Student: The target is pyridoxamine 5-phosphate oxidase from Pseudomonadota: MSSEPLAADYRTLIANSQSLIIASSSESGVAEVSYAPFLDYQNTFYIYVSQLARHTGNMLQQRRASIMFIEPEAEAANPFARRRLVLECAVDEIEKLEATYAQLLDMLQDRFGETVAVLRVLADFHLLALTPVRGQYVAGFGKAFSIHVENGVLLPASQ

The starting binder is a nanobody: QVQLQESGGGLVQPGGSLRLSCAASGSISSILSMGWYRQTPGNQRELVATITLKGLIRYADSLKGRFTISRENAENTVYLQMNSLKPEDTAIYYCKYDLETPNRRVETYWGQGTQVTVSS

Predicted structure:
């Protein structure tokens, strides 16, 4: 199977999502599951998260997180084989003095409306960039593909 | 281990240009991002520009389009082209590489810094 039809399949999964599921860990290895609304822009996912949430501290400290997009249960023909994309990401914080900070928040506000307008005037929020490094796409039962990121191109599993 | 070799700093007149380079050598694992920071006496190190694995480029707002970051993948080298230099750009410029360890953690390496001085 060529990578173009496979990439279109999981891009649709992302496009149909408003939030992503996050797996992060503390410095001592304590796992945390959470979620956040996101912006998908130029092969990077952006989230705007409270400094009071444990996942924010985890991501800032470890600079790593995994994220998941998964088809809704209501749409899944087989609960053991839900379509899903898991991406291992490097994490960077976008600081307020960076050229793109306001632009990215404007895009988030365009997507999610007044909630972002309220949050962005608060001091307690962090804009994080989640850059995919590698991952896995499950297209169905027995249809798992390793995903490698090279120049923005996803490659199928070699094994 | 990883070694970073910076070059291209020096003295330049206002309005001039410099090109900084930083080459990484040694046991280079996966590079997650590369970038440039600068520091003036009495201040914290501040972002100048970074470029990520996927080619996302970020700049400090204060640059106003005068600086350009680029990379050369074949040589593990990052560049900073600095145009229209002003006295306020005088600082020590540090390169930074973020690498992925075999244990899938982020390890950060800093260069020793190169002085850029803009004065008449």
């Amino acid at each position: 199977m060529s990578s173009e039809p496979l990439a279109a399949d999981y891009r649709t999964l992302i496009a149909n999502s408003q939030s992503l599921i996050i797996a992060s860990s503390s410095e001592s290895g304590v796992a945390e599951v959470s979620y956040a609304p996101f912006l998908d822009y130029q092969n990077t996912f952006y989230i705007y998260v409270s400094q009071l949430a444990r996942h924010t501290g985890n991501m800032l400290q470890q600079r790593r997180a995994s994220i998941m997009f998964i088809e809704p249960e209501a749409e899944a023909a087989n609960p053991f084989a839900r379509r899903r994309l898991v991406l291992e990401c490097a994490v960077d914080e976008i600081e307020k003095l960076e050229a793109t900070y306001a632009q990215l928040l404007d895009m988030l506000q365009d997507r999610f409306g007044e909630t972002v307008a309220v949050l962005r005037v608060l001091a307690d929020f962090h804009l994080l960039a989640l850059t995919p490094v590698r991952g896995q796409y499950v297209a169905g039962f027995g249809k798992a593909f390793s995903i490698h990121v090279e120049n923005g191109v996803l490659l199928p599993a070699s094994q | 281990q990883v070694q970073l070799q910076e070059s291209g700093g020096g003295l330049v007149q206002p309005g001039g240009s410099l090109r900084l380079s930083c080459a990484a050598s040694g046991s280079i694992s996966s590079i997650l991002s590369m970038g440039w920071y600068r520091q003036t006496p009495g201040n914290q190190r501040e972002l100048v520009a970074t470029i990520t694995l996927k080619g996302l480029i970020r700049y400090a707002d204060s640059l106003k389009g005068r600086f350009t970051i680029s990379r050369e993948n074949a040589e593990n080298t990052v560049y900073l082209q600095m145009n229209s230099l002003k006295p306020e750009d005088t600082a020590i410029y540090y390169c930074k590489y973020d690498l992925e360890t075999p244990n899938r953690r982020v390890e950060t390496y800093w260069g020793q810094g190169t002085q850029v001085t803009v004065s008449s």

How does it sit?

Tutor: Numbering sequentially along each chain, CDR3 faces a charged patch: its Asp98 pairs with target Arg63, Glu100 with target Arg64 and Arg134, and Arg104 with target Glu88. CDR2 and nearby framework residues meet target residues 93 to 99 and the strand around Thr131. All structures and effects here are computed predictions, unconfirmed by experiment.

Student: Does the first step, Ser30Arg, cost us anything in binding?

Tutor: Yes, predicted binding falls sharply. Ser30 in CDR1 has no stable target contact, and the mutant cannot be placed reliably, so contacts don't explain the loss.

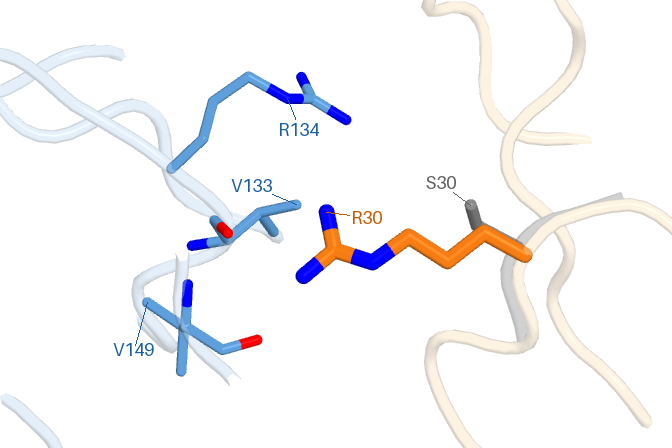
Ser30Arg overlaid on the parent's pose near target Val133, Arg134 and Val149, with the old side chain gray, the new orange and target residues blue. In every panel, a dashed line is a polar contact in that particular model; the text goes by what most predictions agree on, which may be fewer bonds.

Student: Is binding preserved, improved, or reduced following Arg58Ser?

Tutor: Greatly reduced, in the prediction. Arg58 in CDR2 forms a salt bridge with target Glu98, lies against Ile94 and hydrogen-bonds to the Glu93 backbone. Serine, probably too short for these jobs, leaves no dependable pose.

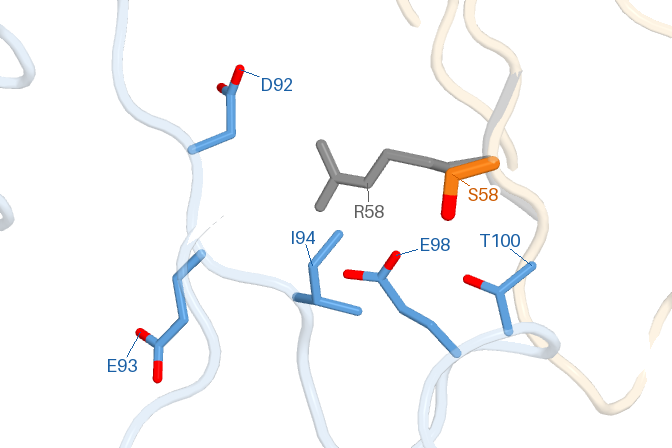
Arg58Ser overlaid on the parent's pose near target Glu93, Ile94 and Glu98.

Student: Is binding better after Val106Leu, or not?

Tutor: Not. It's predicted to be far worse. Val106 in CDR3 rests against target Arg63 and Arg64. Leucine's longer reach may not fit, though the mutant's placement is uncertain.

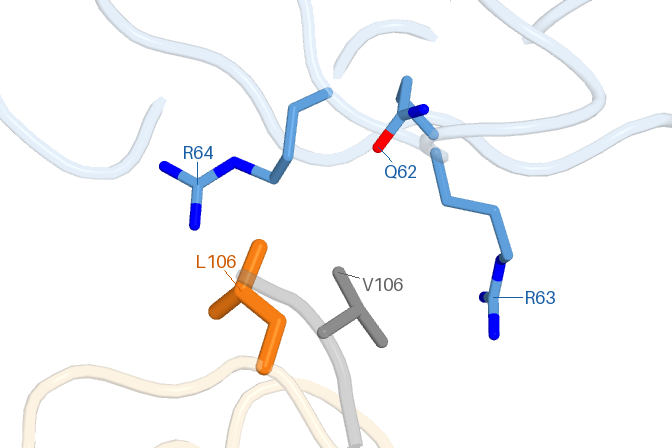
Val106Leu overlaid on the parent's pose near target Arg63 and Arg64.

Student: Does Thr52Asn cost us anything?

Tutor: No, it gains a great deal of predicted binding and becomes the parent. Thr52 in CDR2 only grazes target Asp92 and Thr131, and asparagine grazes just Thr131. Such faint contacts don't account for the gain.

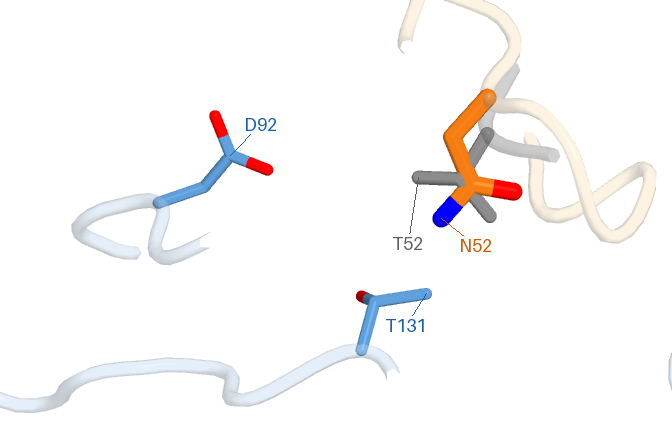
Thr52Asn beside target Asp92 and Thr131.

Student: Is binding preserved, improved, or reduced following Tyr59Arg?

Tutor: Improved, as modelled, so the parent now carries Thr52Asn/Tyr59Arg. This CDR2 position keeps its backbone hydrogen bond with target Ala99 and now also nestles against that residue. Elsewhere, binder Asn52 gains a hydrogen bond to target Thr131, and binder Arg58 settles against target Glu98, so the benefit may be partly indirect.

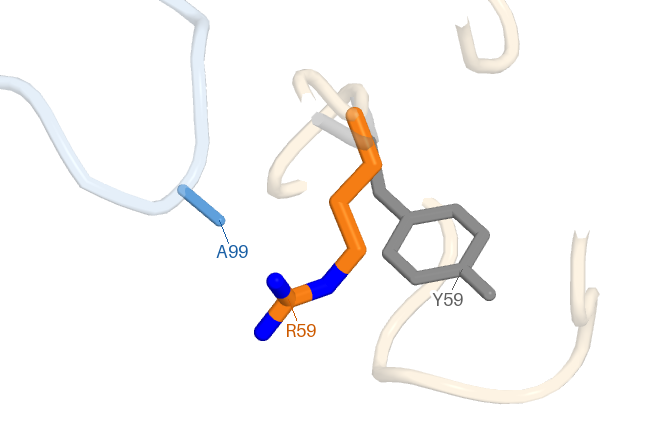
Tyr59Arg beside target Ala99.

Student: Is binding better after Asp98Gln, or not?

Tutor: Not. The prediction is far worse. Binder Asp98 forms a salt bridge with target Arg63, despite the target's like-charged Asp92 nearby. Glutamine removes the charge and adds length, either of which could explain why no convincing complex emerges.

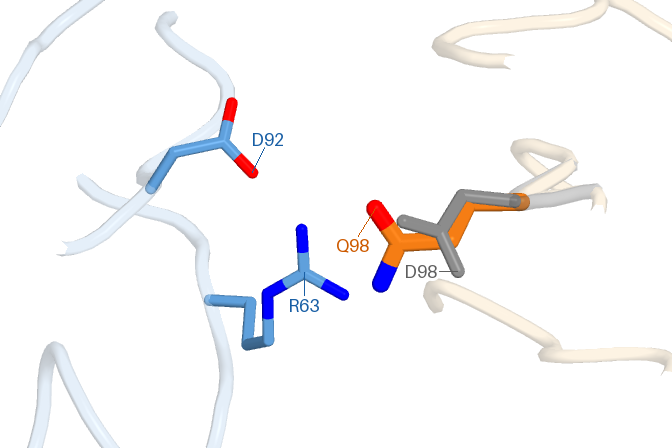
Asp98Gln overlaid on the parent's pose near target Arg63 and Asp92.

Student: Does Val106Ile cost us any binding?

Tutor: Yes, predicted binding drops. Isoleucine still rests against target Arg63 and Arg64, but binder Arg104 loses its backbone hydrogen bond to Arg64. Together with leucine, this suggests room for valine and little more.

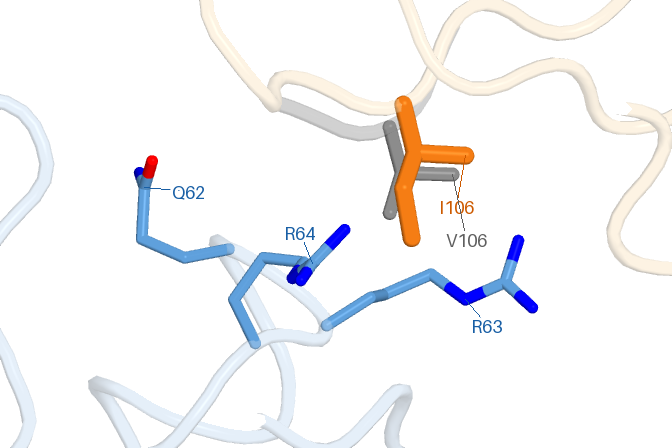
Val106Ile beside target Gln62, Arg63 and Arg64.

Student: Is binding preserved, improved, or reduced following Leu56Tyr?

Tutor: Sharply reduced, by computation. Leu56 in CDR2 brushes target Tyr46 and Thr131, while tyrosine brushes target Gln42, Tyr46 and Thr100. Binder Asn52 loses its hydrogen bond to target Thr131, binder Leu53 its contact with target Val133, and binder Lys54 its hydrogen bond to the target's Val149 backbone. The ring may displace the loop.

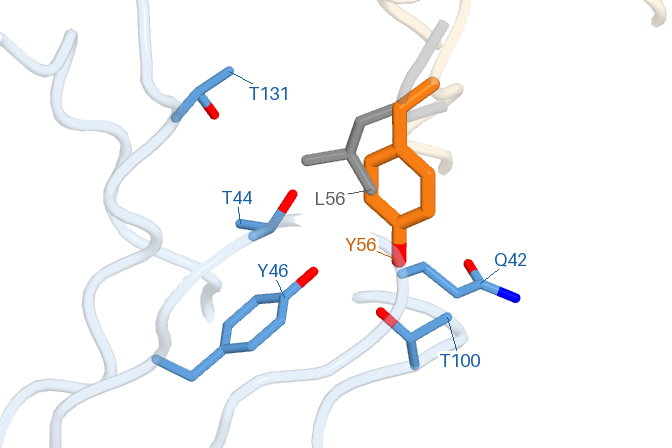
Leu56Tyr among target Gln42, Tyr46, Thr100 and Thr131.

Student: Is binding better after Asp98Asn, or not?

Tutor: Not. It's expected to be weaker. The salt bridge to target Arg63 becomes a hydrogen bond. Asparagine is about aspartate's size, so charge seems to matter, and glutamine's larger loss suggests length does too.

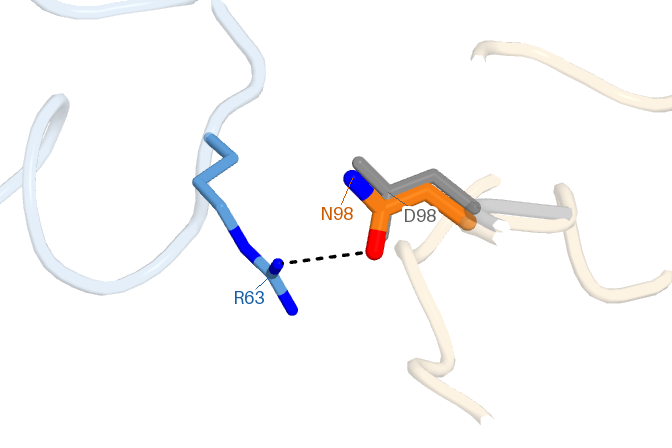
Asp98Asn beside target Arg63.

Student: Does Arg105Lys cost us anything?

Tutor: No cost; predicted binding roughly holds, and the parent stays as it is. Arg105 in CDR3 only skims target Gln62 and Arg64, and lysine skims Arg64. Keeping the charge at such a peripheral position plausibly changes little.

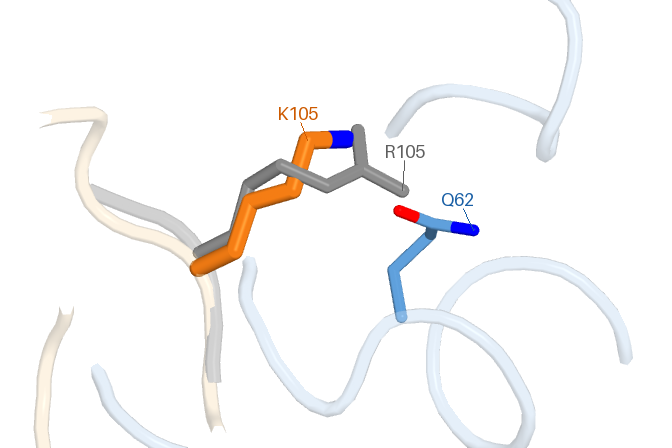
Arg105Lys beside target Gln62.

Student: Is binding preserved, improved, or reduced following Leu56Trp?

Tutor: Predicted binding is much reduced. Leucine sits lightly by target Tyr46 and Thr131, whereas tryptophan yields no trustworthy pose. As with tyrosine, aromatic bulk appears not to fit.

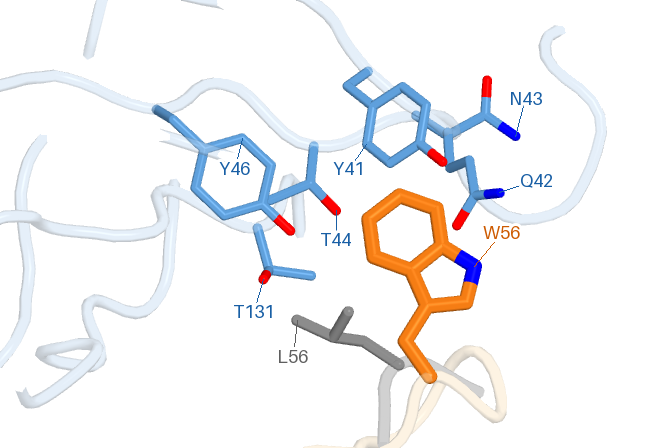
Leu56Trp overlaid on the parent's pose near target Gln42, Tyr46 and Thr131.

Student: Is binding better after Arg59Trp, or not?

Tutor: Not. It's modelled as worse. The backbone hydrogen bond to target Ala99 survives, but the packing there goes. Binder Leu53 loses its contact with target Val133, and binder Lys54 trades its bond to target Val149 for contact with Pro132 and Gly152. Flexible arginine seems to suit this spot better than either aromatic residue.

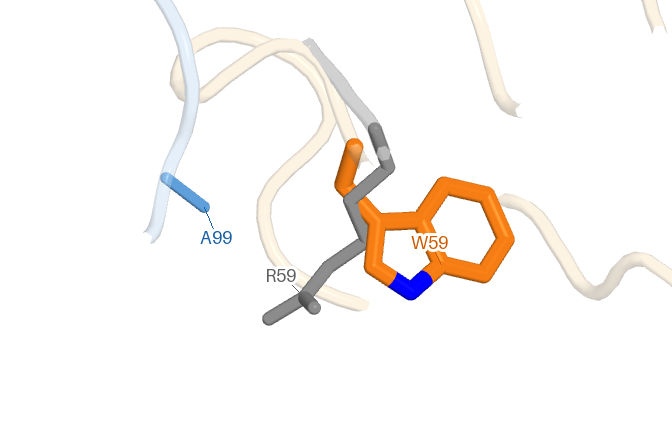
Arg59Trp beside target Ala99.

Student: Does Arg104Tyr cost us any binding?

Tutor: Yes, computed binding weakens. Tyrosine keeps the backbone hydrogen bond to target Arg64 and the contact with Arg134, but loses the salt bridge and packing with target Glu88. That pairing apparently outweighs any repulsion between binder Arg104 and target Arg134.

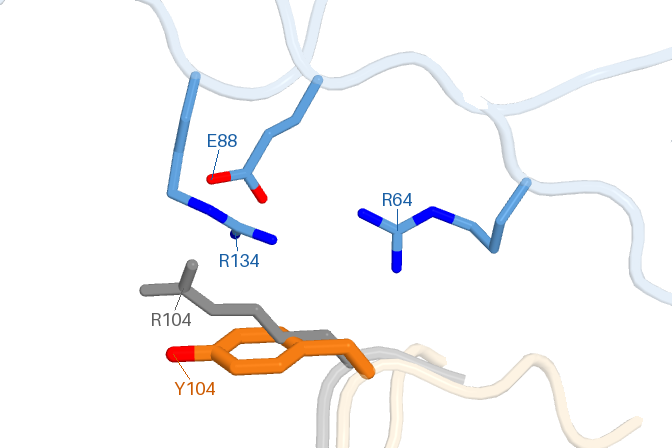
Arg104Tyr among target Arg64, Glu88 and Arg134.

Student: Is binding preserved, improved, or reduced following Glu100Asn?

Tutor: Heavily reduced, in the prediction. Binder Glu100 forms salt bridges with target Arg64 and Arg134. Shorter, neutral asparagine presumably cannot replace them, and the mutant has no reliable placement.

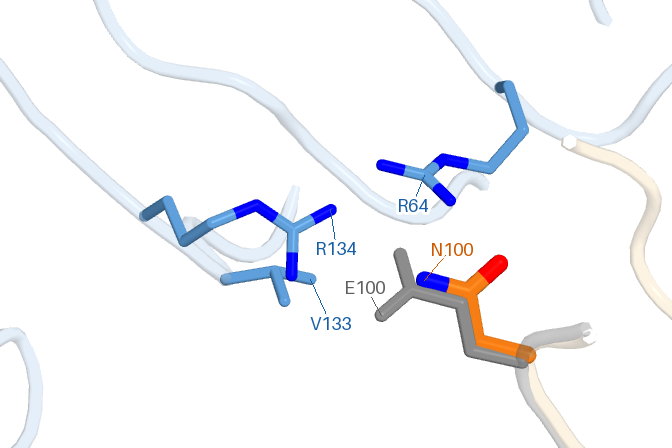
Glu100Asn overlaid on the parent's pose near target Arg64 and Arg134.

Student: Is binding better after Arg58Ile, or not?

Tutor: Not. It's predicted to be much worse. In this parent, Arg58 pairs with target Asp92 and Glu98 while contacting Ile94 and the Glu93 backbone. With isoleucine the pose is uncertain. Like serine, it lacks the charge and reach this acidic patch seems to need.

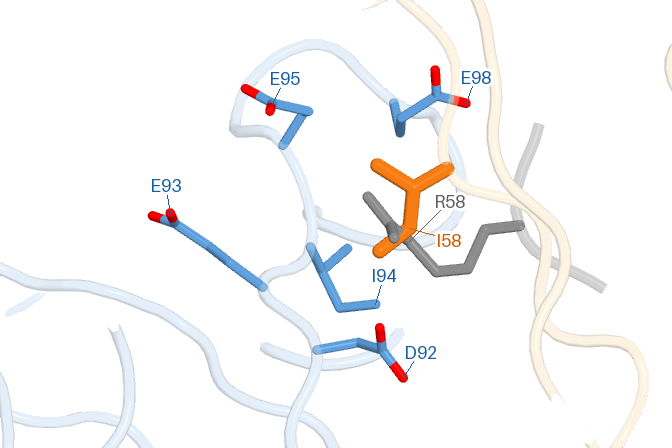
Arg58Ile overlaid on the parent's pose near target Asp92, Glu93, Ile94 and Glu98.

Student: Does Lys54Asn cost us anything?

Tutor: No, it gains predicted binding, and the mutation is kept. Like lysine, asparagine lies against target Thr131, but it hydrogen-bonds to the target backbone at Pro132 instead of Val149 and adds contact with Gly152. A shorter polar side chain may fit this strand more snugly.

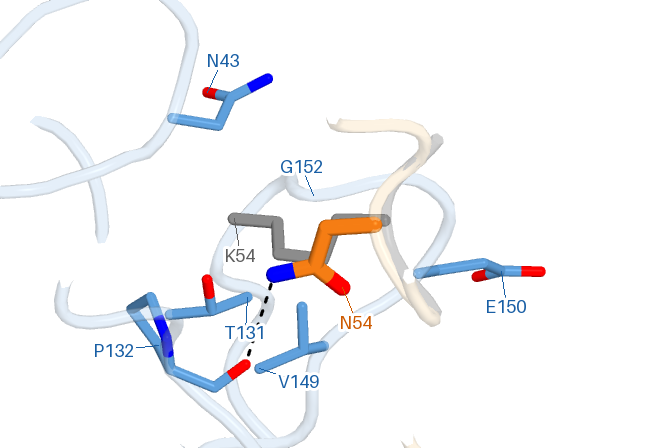
Lys54Asn among target Thr131, Pro132, Val149 and Gly152.

Student: Which design comes out best overall?

Tutor: Thr52Asn/Lys54Asn/Tyr59Arg, with a confidently modelled interface and far better predicted binding than the start: QVQLQESGGGLVQPGGSLRLSCAASGSISSILSMGWYRQTPGNQRELVATINLNGLIRRADSLKGRFTISRENAENTVYLQMNSLKPEDTAIYYCKYDLETPNRRVETYWGQGTQVTVSS

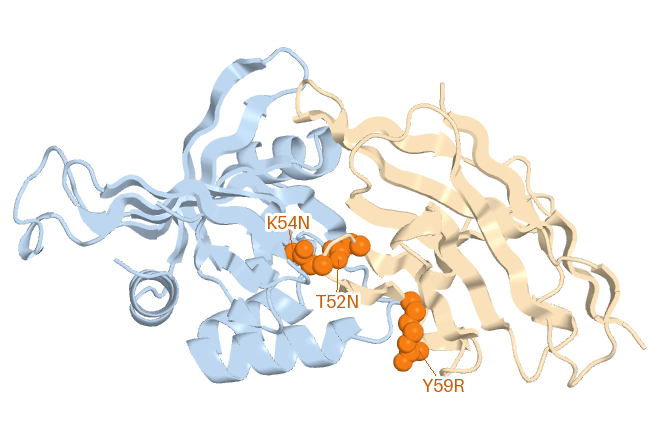
The final complex, with the target pale blue, the binder pale orange and the side chains changed by Thr52Asn/Lys54Asn/Tyr59Arg as orange spheres.

Student: What does this target want from a binder?

Tutor: The predictions favor matched charges: binder Asp98 and Glu100 facing the target's Arg63, Arg64 and Arg134, binder Arg104 facing target Glu88, and binder Arg58 reaching target Asp92 and Glu98. In CDR2 they also favor asparagines at 52 and 54, hydrogen-bonding to the target's Thr131 and Pro132, and arginine at 59 against target Ala99. They argue against neutralizing those salt bridges, placing aromatic rings at binder positions 56 or 59, enlarging binder Val106, or putting arginine at binder position 30.